The target is the gamma subunit of dissimilatory sulfite reductase, a small protein of microbial sulfur metabolism. Its site is mostly helical and mixes hydrophobic side chains with acidic and basic ones.

Target sequence: MAVVEFQGSSFEVDEDGFLQKFEDWTPLWVDFVKESEGIKEISEDHQKVIDFLQDYYKKNGIAPMVRILSKVTGFKLKQIYELFPSGPGKGACKMAGLPKPTGCV

The binder is a nanobody (VHH), starting from this sequence: QVQLVESGGGLVQAGGSLRLSCAASGFTVRGYIMAWFRRAPGKEREFVAAILSRSGTTFYTDSVKGRFTISRDHAKNTVSLQMNSLRPEDTAVYYCATLRYGNEYGYWGQGTRVTVSA

Backbone model:
Amino acid sequence: MAVVEFQGSSFEVDEDGFLQKFEDWTPLWVDFVKESEGIKEISEDHQKVIDFLQDYYKKNGIAPMVRILSKVTGFKLKQIYELFPSGPGKGACKMAGLPKPTGCV
Amino acid sequence: QVQLVESGGGLVQAGGSLRLSCAASGFTVRGYIMAWFRRAPGKEREFVAAILSRSGTTFYTDSVKGRFTISRDHAKNTVSLQMNSLRPEDTAVYYCATLRYGNEYGYWGQGTRVTVSA
């Protein structure tokens, strides 16, 4: 367990940098992950993916499989990597505040 | 128990508009991801649009962005697809669907046919 300090806020993270508690997520967490991923700007498409991941997790308690992410959003895997260079797991799921995924990667 | 019934399909000339409607029974559309899919002759069913249950965030396949709008009406328990600037390649049977969280299983309507003439 580690603590990340960013712009006056603290986030508890696991050894891979994922949030320990989804409930600690704020929009500031998005800015932190954006900088660590080298993403210049959070687009509408980034936010839509985050919205889906959070809605899914709140209902099911787990991250969605990539196939489900694609089926709901209409984004192909290549488009997901264009939005999130580290992919659906280390990129998108992390930015959405989901725990380290067991089925999403 | 769960039922989805599409309506509003028909024949329209290219450049025209149609509004599809999907009436839901057995559940409240507010609580579920609602989507539209379509199947063109000789092709597999493809994603058209979706609207998220909580945020109301919408998603569209690239070929319909800016032309189609998905929306829902909580009072009528319906989801709609406003289709503007229609093209012949939009010709298909359009299906309303509910995408259930936690499994791949979804409920589907029987579809409504849209034909766009040149």
């Amino acid at each position: 367990m580690a603590v990340v300090e960013f712009q006056g806020s603290s986030f508890e993270v696991d050894e891979d940098g994922f949030l320990q508690k989804f409930e600690d997520w704020t929009p500031l967490w998005v800015d932190f992950v954006k900088e660590s991923e080298g993403i210049k700007e959070i687009s509408e498409d980034h936010q839509k993916v985050i919205d889906f991941l959070q809605d899914y997790y709140k209902k099911n308690g787990i991250a969605p499989m990539v196939r489900i992410l694609s089926k709901v959003t209409g984004f192909k895997l290549k488009q997901i990597y264009e939005l999130f260079p580290s992919g659906p797991g280390k990129g998108a799921c992390k930015m959405a505040g989901l725990p380290k995924p067991t089925g999403c990667v | 128990q769960v039922q989805l019934v599409e309506s509003g399909g028909g024949l329209v000339q290219a450049g025209g508009s149609l509004r599809l409607s999907c009436a839901a029974s057995g559940f409240t559309v507010r609580g579920y991801i609602m989507a539209w899919f379509r199947r063109a002759p000789g092709k597999e069913r493809e994603f058209v649009a979706a609207i998220l249950s909580r945020s109301g965030t919408t998603f569209y396949t690239d070929s319909v962005k800016g032309r189609f709008t998905i929306s829902r009406d909580h009072a009528k328990n319906t989801v709609s697809l406003q289709m503007n600037s229609l093209r012949p390649e939009d010709t298909a049977v359009y299906y309303c669907a509910t995408l259930r969280y936690g499994n791949e299983y979804g409920y589907w309507g029987q579809g409504t046919r849209v034909t766009v003439s040149a």

All structures here are computed rather than measured, so every effect on binding is a prediction. Residues are numbered sequentially along each chain, not by an antibody scheme. Each trial is made from, and compared with, the parent sequence, meaning the best design so far.

Trial 1 combines F59W in CDR2 with Y101W in CDR3. Binder Phe59 rests against target Lys48, Thr73 and Phe75, and binder Tyr101 against target Lys59. The predicted effect on binding is unfavorable. The variant cannot be placed reliably on the target, so its contacts are unknown. Either tryptophan may be too bulky.

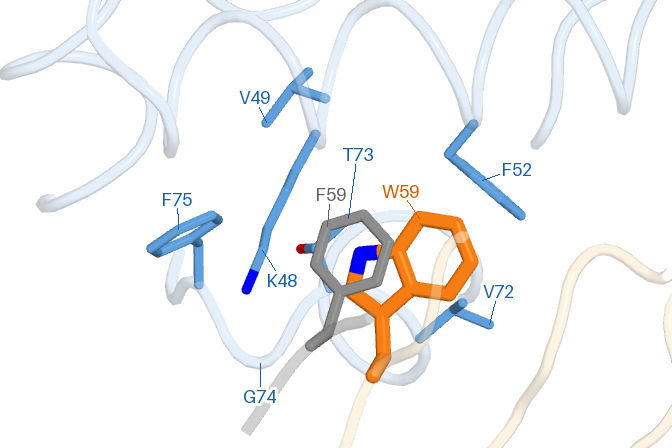
F59W near target Lys48, Thr73 and Phe75, with the old side chain gray, the new one orange and target residues blue. Each close-up shows one of several predicted models, with close polar atoms joined by dashes; some don't hold up in repeat predictions, and the text doesn't count them.

Trial 2 makes S55H in CDR2, where the serine grazes target Asp51 and Asp55. The mutation is predicted to make the binder bind worse. No dependable pose emerges, but a histidine ring may fit poorly beside the two carboxylates.

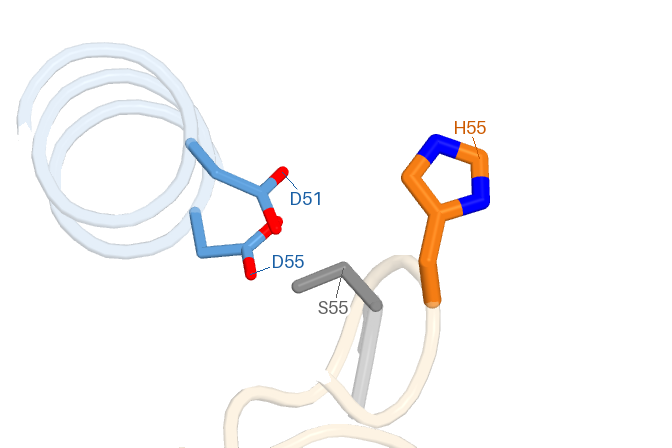
S55H beside target Asp51 and Asp55.

Trial 3 pairs I33L in CDR1 with Y101W. Binder Ile33 sits against target Phe52 and Val72, and binder Tyr101 meets target Lys59. Per the model, the pair probably lowers affinity. The binding mode is uncertain. Leucine keeps the hydrophobic character but branches differently, which could spoil the fit, though the tryptophan could equally be responsible.

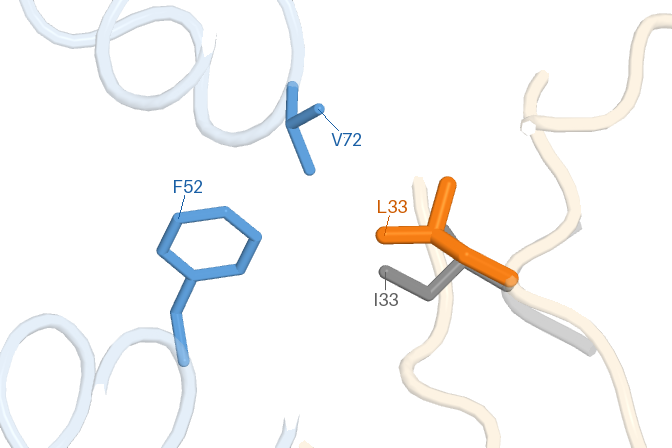
I33L with target Phe52 and Val72.

Trial 4 makes F59Q alone, replacing the ring that lies against target Lys48, Thr73 and Phe75. This is expected to leave the binder binding less tightly. Its new contacts are unresolved, but a flexible, polar glutamine is probably a poor substitute for a ring on these largely nonpolar surfaces.

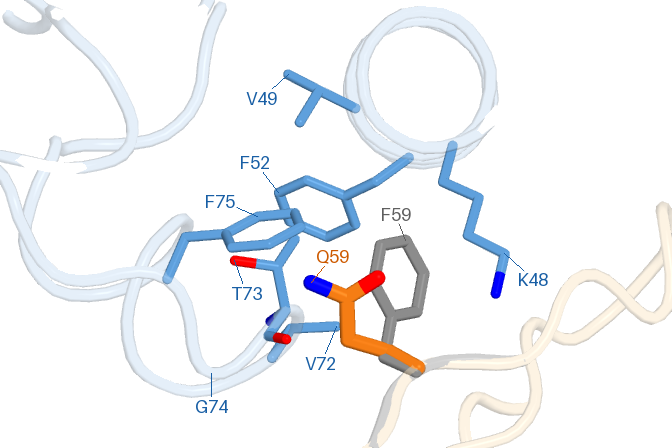
F59Q with target Lys48, Thr73 and Phe75.

Trial 5 changes CDR3 with Y101G and E104R. The tyrosine leans on target Lys59, while the glutamate just brushes target Ile68. Predicted binding is down against the parent sequence, and there is no reliable pose. Glycine may loosen the loop, or arginine may be repelled by target Arg67 and Lys71.

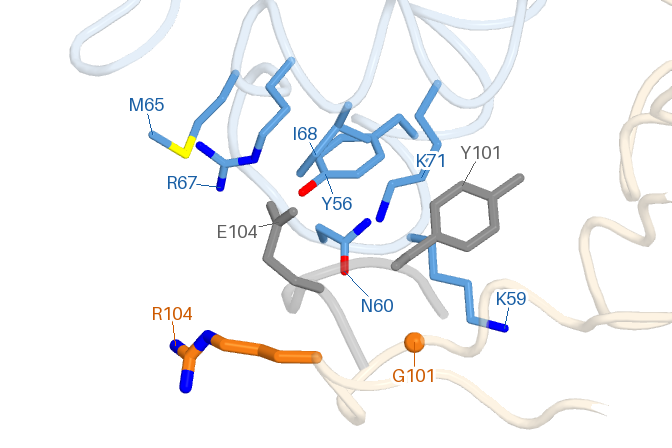
Y101G and E104R with target Lys59, Arg67, Ile68 and Lys71.

Trial 6 joins L52M to F59W in CDR2. Binder Leu52 contacts target Asp51 and Phe52, and binder Phe59 covers target Lys48, Thr73 and Phe75. The computed call is unfavorable, with no trustworthy placement. Both variants carrying F59W fare worse, which suggests limited room, although neither isolates it.

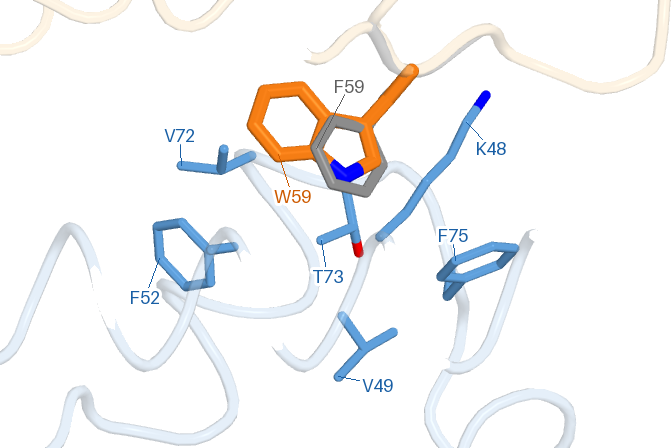
F59W among target Lys48, Phe52, Thr73 and Phe75.

Trial 7 makes A50W and L52R in CDR2. The alanine scarcely reaches target Val72, and the leucine lies against target Asp51 and Phe52. The pair is modelled to make the binder bind worse. Without a settled pose, crowding by the two larger side chains is only a plausible explanation.

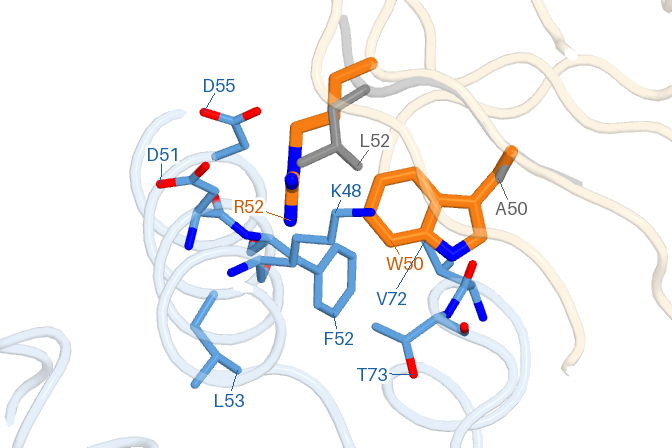
A50W and L52R with target Asp51, Phe52 and Val72.

Trial 8 couples L52R with S55K. The leucine touches target Asp51 and Phe52, and the serine skims target Asp51 and Asp55. According to the model, affinity probably falls. The complex is poorly defined. Positive charges look complementary to these aspartates, but may not repay the loss of leucine against target Phe52.

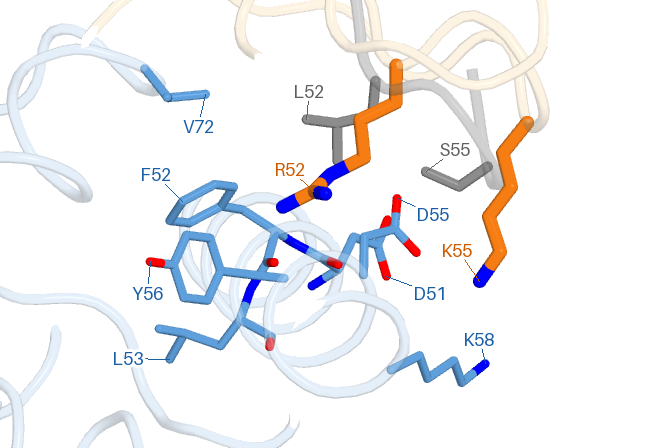
L52R and S55K with target Asp51, Phe52 and Asp55.

Trial 9 combines G31D in CDR1 with S55T. The glycine makes a backbone hydrogen bond to target Lys59, and the serine lightly touches target Asp51 and Asp55. The pair is predicted to leave the binder binding more tightly, and both mutations enter the parent sequence. Binder Asp31 keeps the backbone bond, and binder Thr55 grazes target Asp55. Elsewhere, binder Thr58 gains a hydrogen bond to target Lys48 and binder Phe59 reaches target Val72, while binder Arg54 loses its packing against target Asp55. An acid near target Lys59 may help, or threonine may steady CDR2.

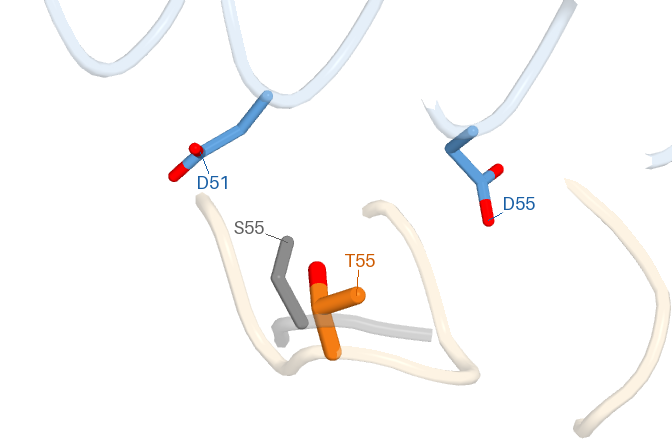
S55T beside target Asp51 and Asp55.

Trial 10 makes T57E and T58W in CDR2. Binder Thr57 nestles against target Lys48 and Asp51 and hydrogen-bonds to the aspartate, while binder Thr58 hydrogen-bonds to the lysine. Predicted binding is sharply down against the parent sequence. No pose is convincing, but glutamate would replace a hydrogen-bond donor with a charge likely to repel target Asp51.

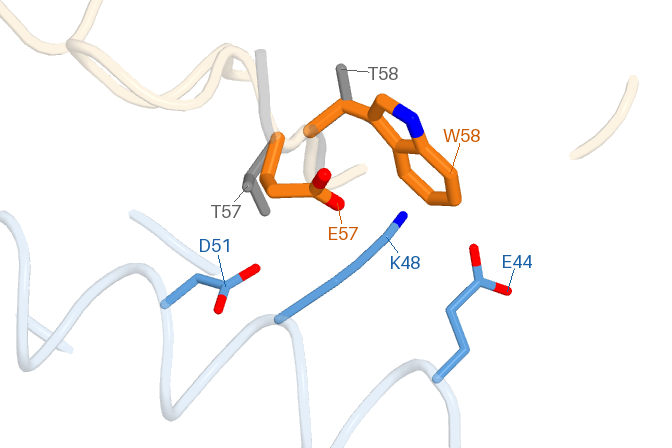
T57E and T58W with target Glu44, Lys48 and Asp51.

Trial 11 pairs A50I with G102W in CDR3. The alanine makes marginal contact with target Val72, and the glycine with target Tyr56 and Ile68. The computed effect on binding is strongly unfavorable. The contacts cannot be assigned. Either position may lack room, or the loop may need glycine's flexibility.

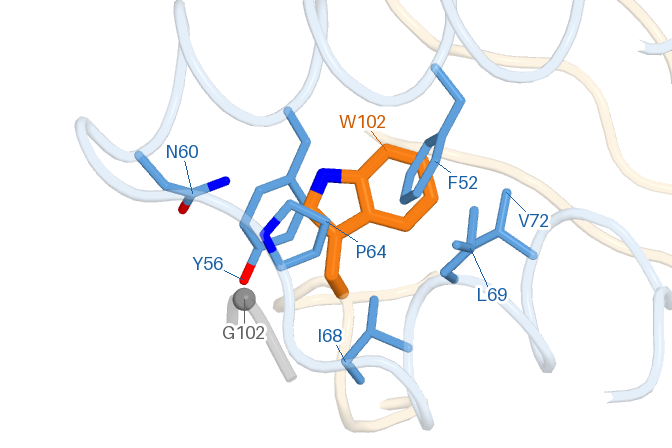
G102W with target Phe52, Tyr56 and Ile68.

Trial 12 introduces T57Y and E104Y. The threonine touches target Lys48 and hydrogen-bonds to target Asp51, while the glutamate brushes target Arg67 and Ile68. Together the mutations are predicted to make the binder bind far worse, and its position is uncertain. Tyrosine is perhaps too long to reproduce threonine's hydrogen bond, though E104Y may also contribute.

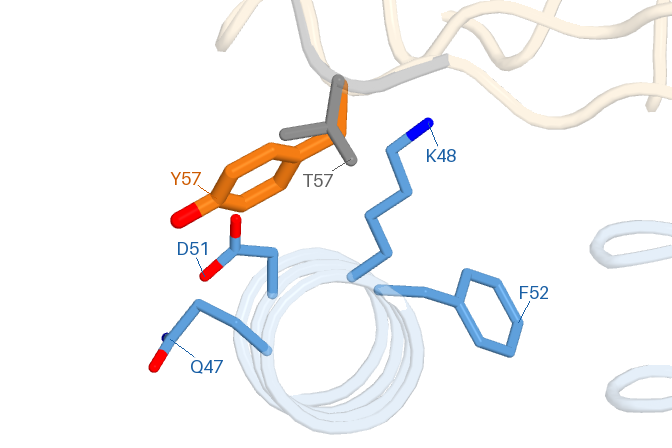
T57Y with target Lys48 and Asp51.

Trial 13 makes Y105E and G106F in CDR3. The tyrosine lies against target Lys71, and the glycine has no lasting target contact. Per the model, the pair probably boosts affinity, and both are carried forward. Binder Phe106 now rests on target Lys71, while binder Glu105 has no steady partner in this structure. Binder Tyr101 gains packing against target Lys59, and binder Glu104 against target Met65 and Ile68. Binder Phe59 loses target Val72, and binder Asn103 loses target Ile68. Moving the aromatic ring along by one position may seat the loop better.

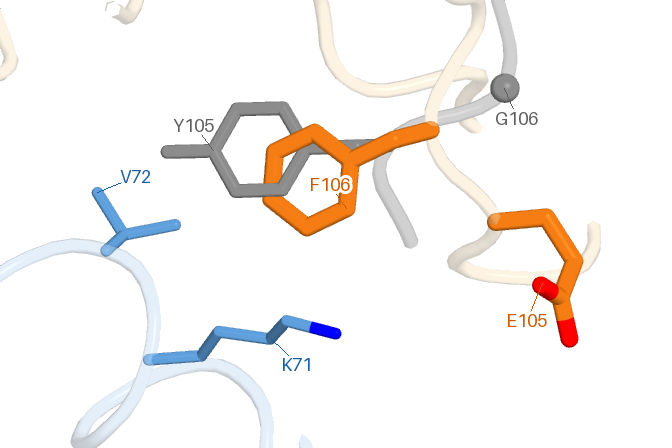
Y105E and G106F with target Lys71 and Val72.

Trial 14 makes L99F in CDR3, where the leucine contacts target Tyr56 and Ile68. This is expected to leave the binder binding more tightly, and it joins the parent sequence. Binder Phe99 lies against target Ile68 and Val72, and binder Phe106 also reaches that valine, while binder Glu104 loses target Met65. The larger ring probably covers this hydrophobic patch more fully.

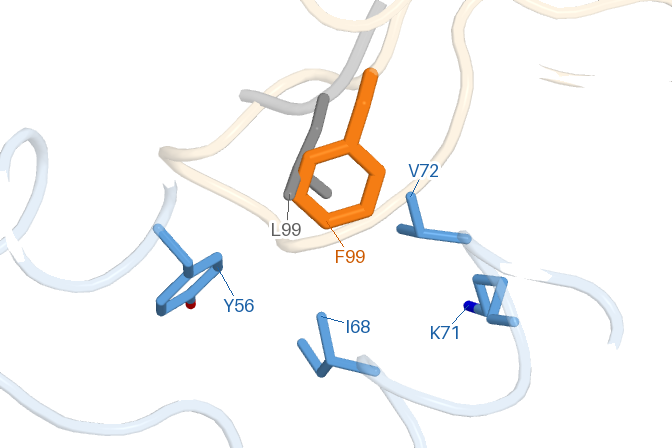
L99F with target Tyr56, Ile68 and Val72.

Trial 15 makes T57D and T58F. Binder Thr57 touches target Lys48 and hydrogen-bonds to target Asp51, and binder Thr58 has a backbone hydrogen bond to the lysine. Modelled binding is far below that of the parent sequence, with no reliable pose. Repulsion from target Asp51 is again plausible, but the neighboring ring could share the blame.

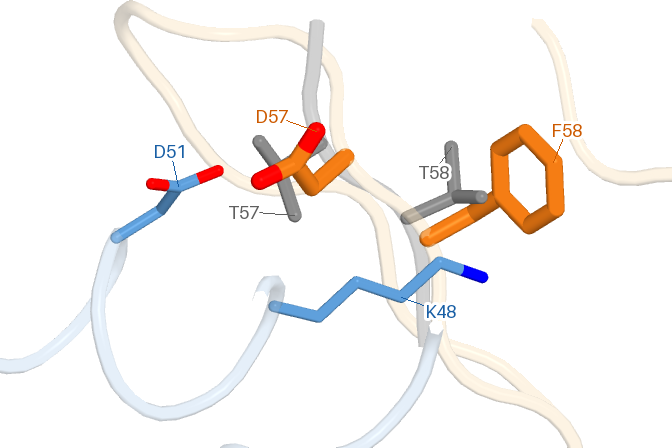
T57D and T58F with target Lys48 and Asp51.

Trial 16 combines L52N and T58E. The leucine rests on target Asp51 and Phe52, and the threonine has its backbone bond to target Lys48. The predicted effect is strongly unfavorable. Binder Asn52 hydrogen-bonds to target Asp55 and binder Glu58 keeps the backbone bond, but binder Thr57 loses both its hydrogen bond and its packing with target Asp51. The new polar contact apparently cannot make up for these losses and the missing leucine.

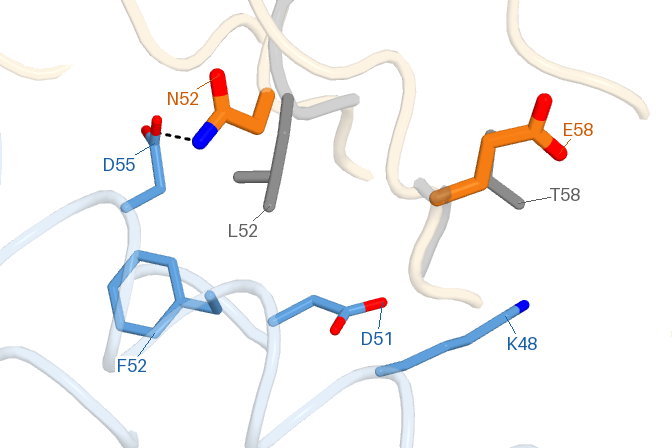
L52N and T58E with target Lys48, Asp51, Phe52 and Asp55.

Trial 17 makes Y32A in CDR1 and N103T in CDR3, neither position being in steady contact with the target. The pair is predicted to make the binder bind better, and both are kept. The new residues make no lasting contact either, so the contacts do not explain the gain.

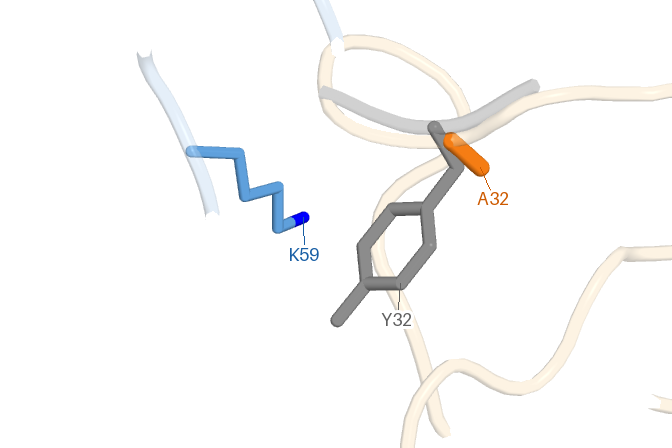
Y32A with target Lys59.

Trial 18 pairs T58V with E105A. Binder Thr58 has its backbone bond to target Lys48, and in this parent sequence binder Glu105 forms a salt bridge with target Lys71. Per the model, the pair probably lowers affinity. The valine preserves the backbone bond, whereas the alanine only grazes target Lys71. The lost salt bridge is the likelier cause, although it is not isolated.

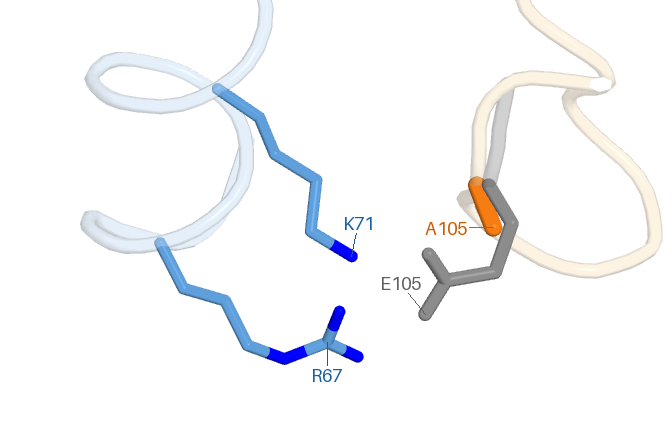
E105A with target Arg67 and Lys71.

The best design comes from trial 17 and carries G31D, Y32A, S55T, L99F, N103T, Y105E and G106F. Its interface is modelled with confidence, and it is predicted to bind far better than the starting design.

Final sequence: QVQLVESGGGLVQAGGSLRLSCAASGFTVRDAIMAWFRRAPGKEREFVAAILSRTGTTFYTDSVKGRFTISRDHAKNTVSLQMNSLRPEDTAVYYCATFRYGTEEFYWGQGTRVTVSA

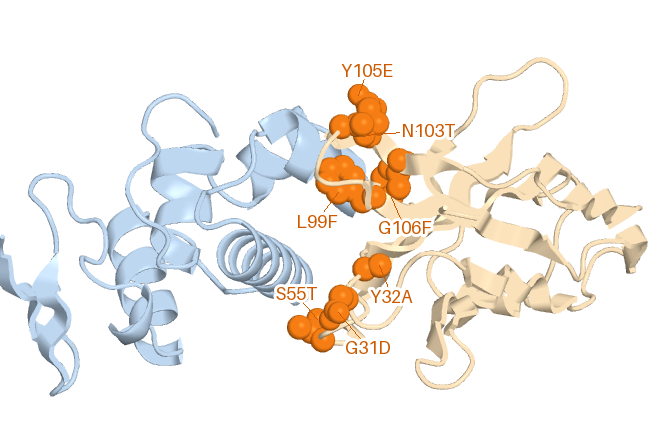
The whole final complex, with the target pale blue, the binder pale orange and side chains that differ from the start as orange spheres.

The predictions favor hydrophobic cover for target Phe52, Ile68 and Val72, supplied by aliphatic Ile33 and Leu52 and aromatic Phe99 and Phe106 on the binder. Of the retained mutations, only L99F is shown to help on its own. Binder Phe59 adds a ring against target Lys48, Thr73 and Phe75, and binder framework residue Phe47 meets target Thr73 and Gly74.

Around that core, they favor a small hydrogen-bond donor at binder position 57 for target Asp51, and a backbone bond from position 58 to target Lys48. Charges are complementary: binder Arg54, Glu104 and Glu105 pair with target Asp55, Arg67 and Lys71, respectively. Binder Tyr101 lies against target Tyr56, Lys59 and Asn60.

On the binder, the predictions argue against glutamine at 59 and histidine at 55. Less firmly, since the evidence comes from paired mutations, they disfavor acidic or bulky residues at 57, polar or charged residues at 52, larger side chains at 50 and 102, tryptophan at 59 or 101, and loss of the acids at 104 and 105.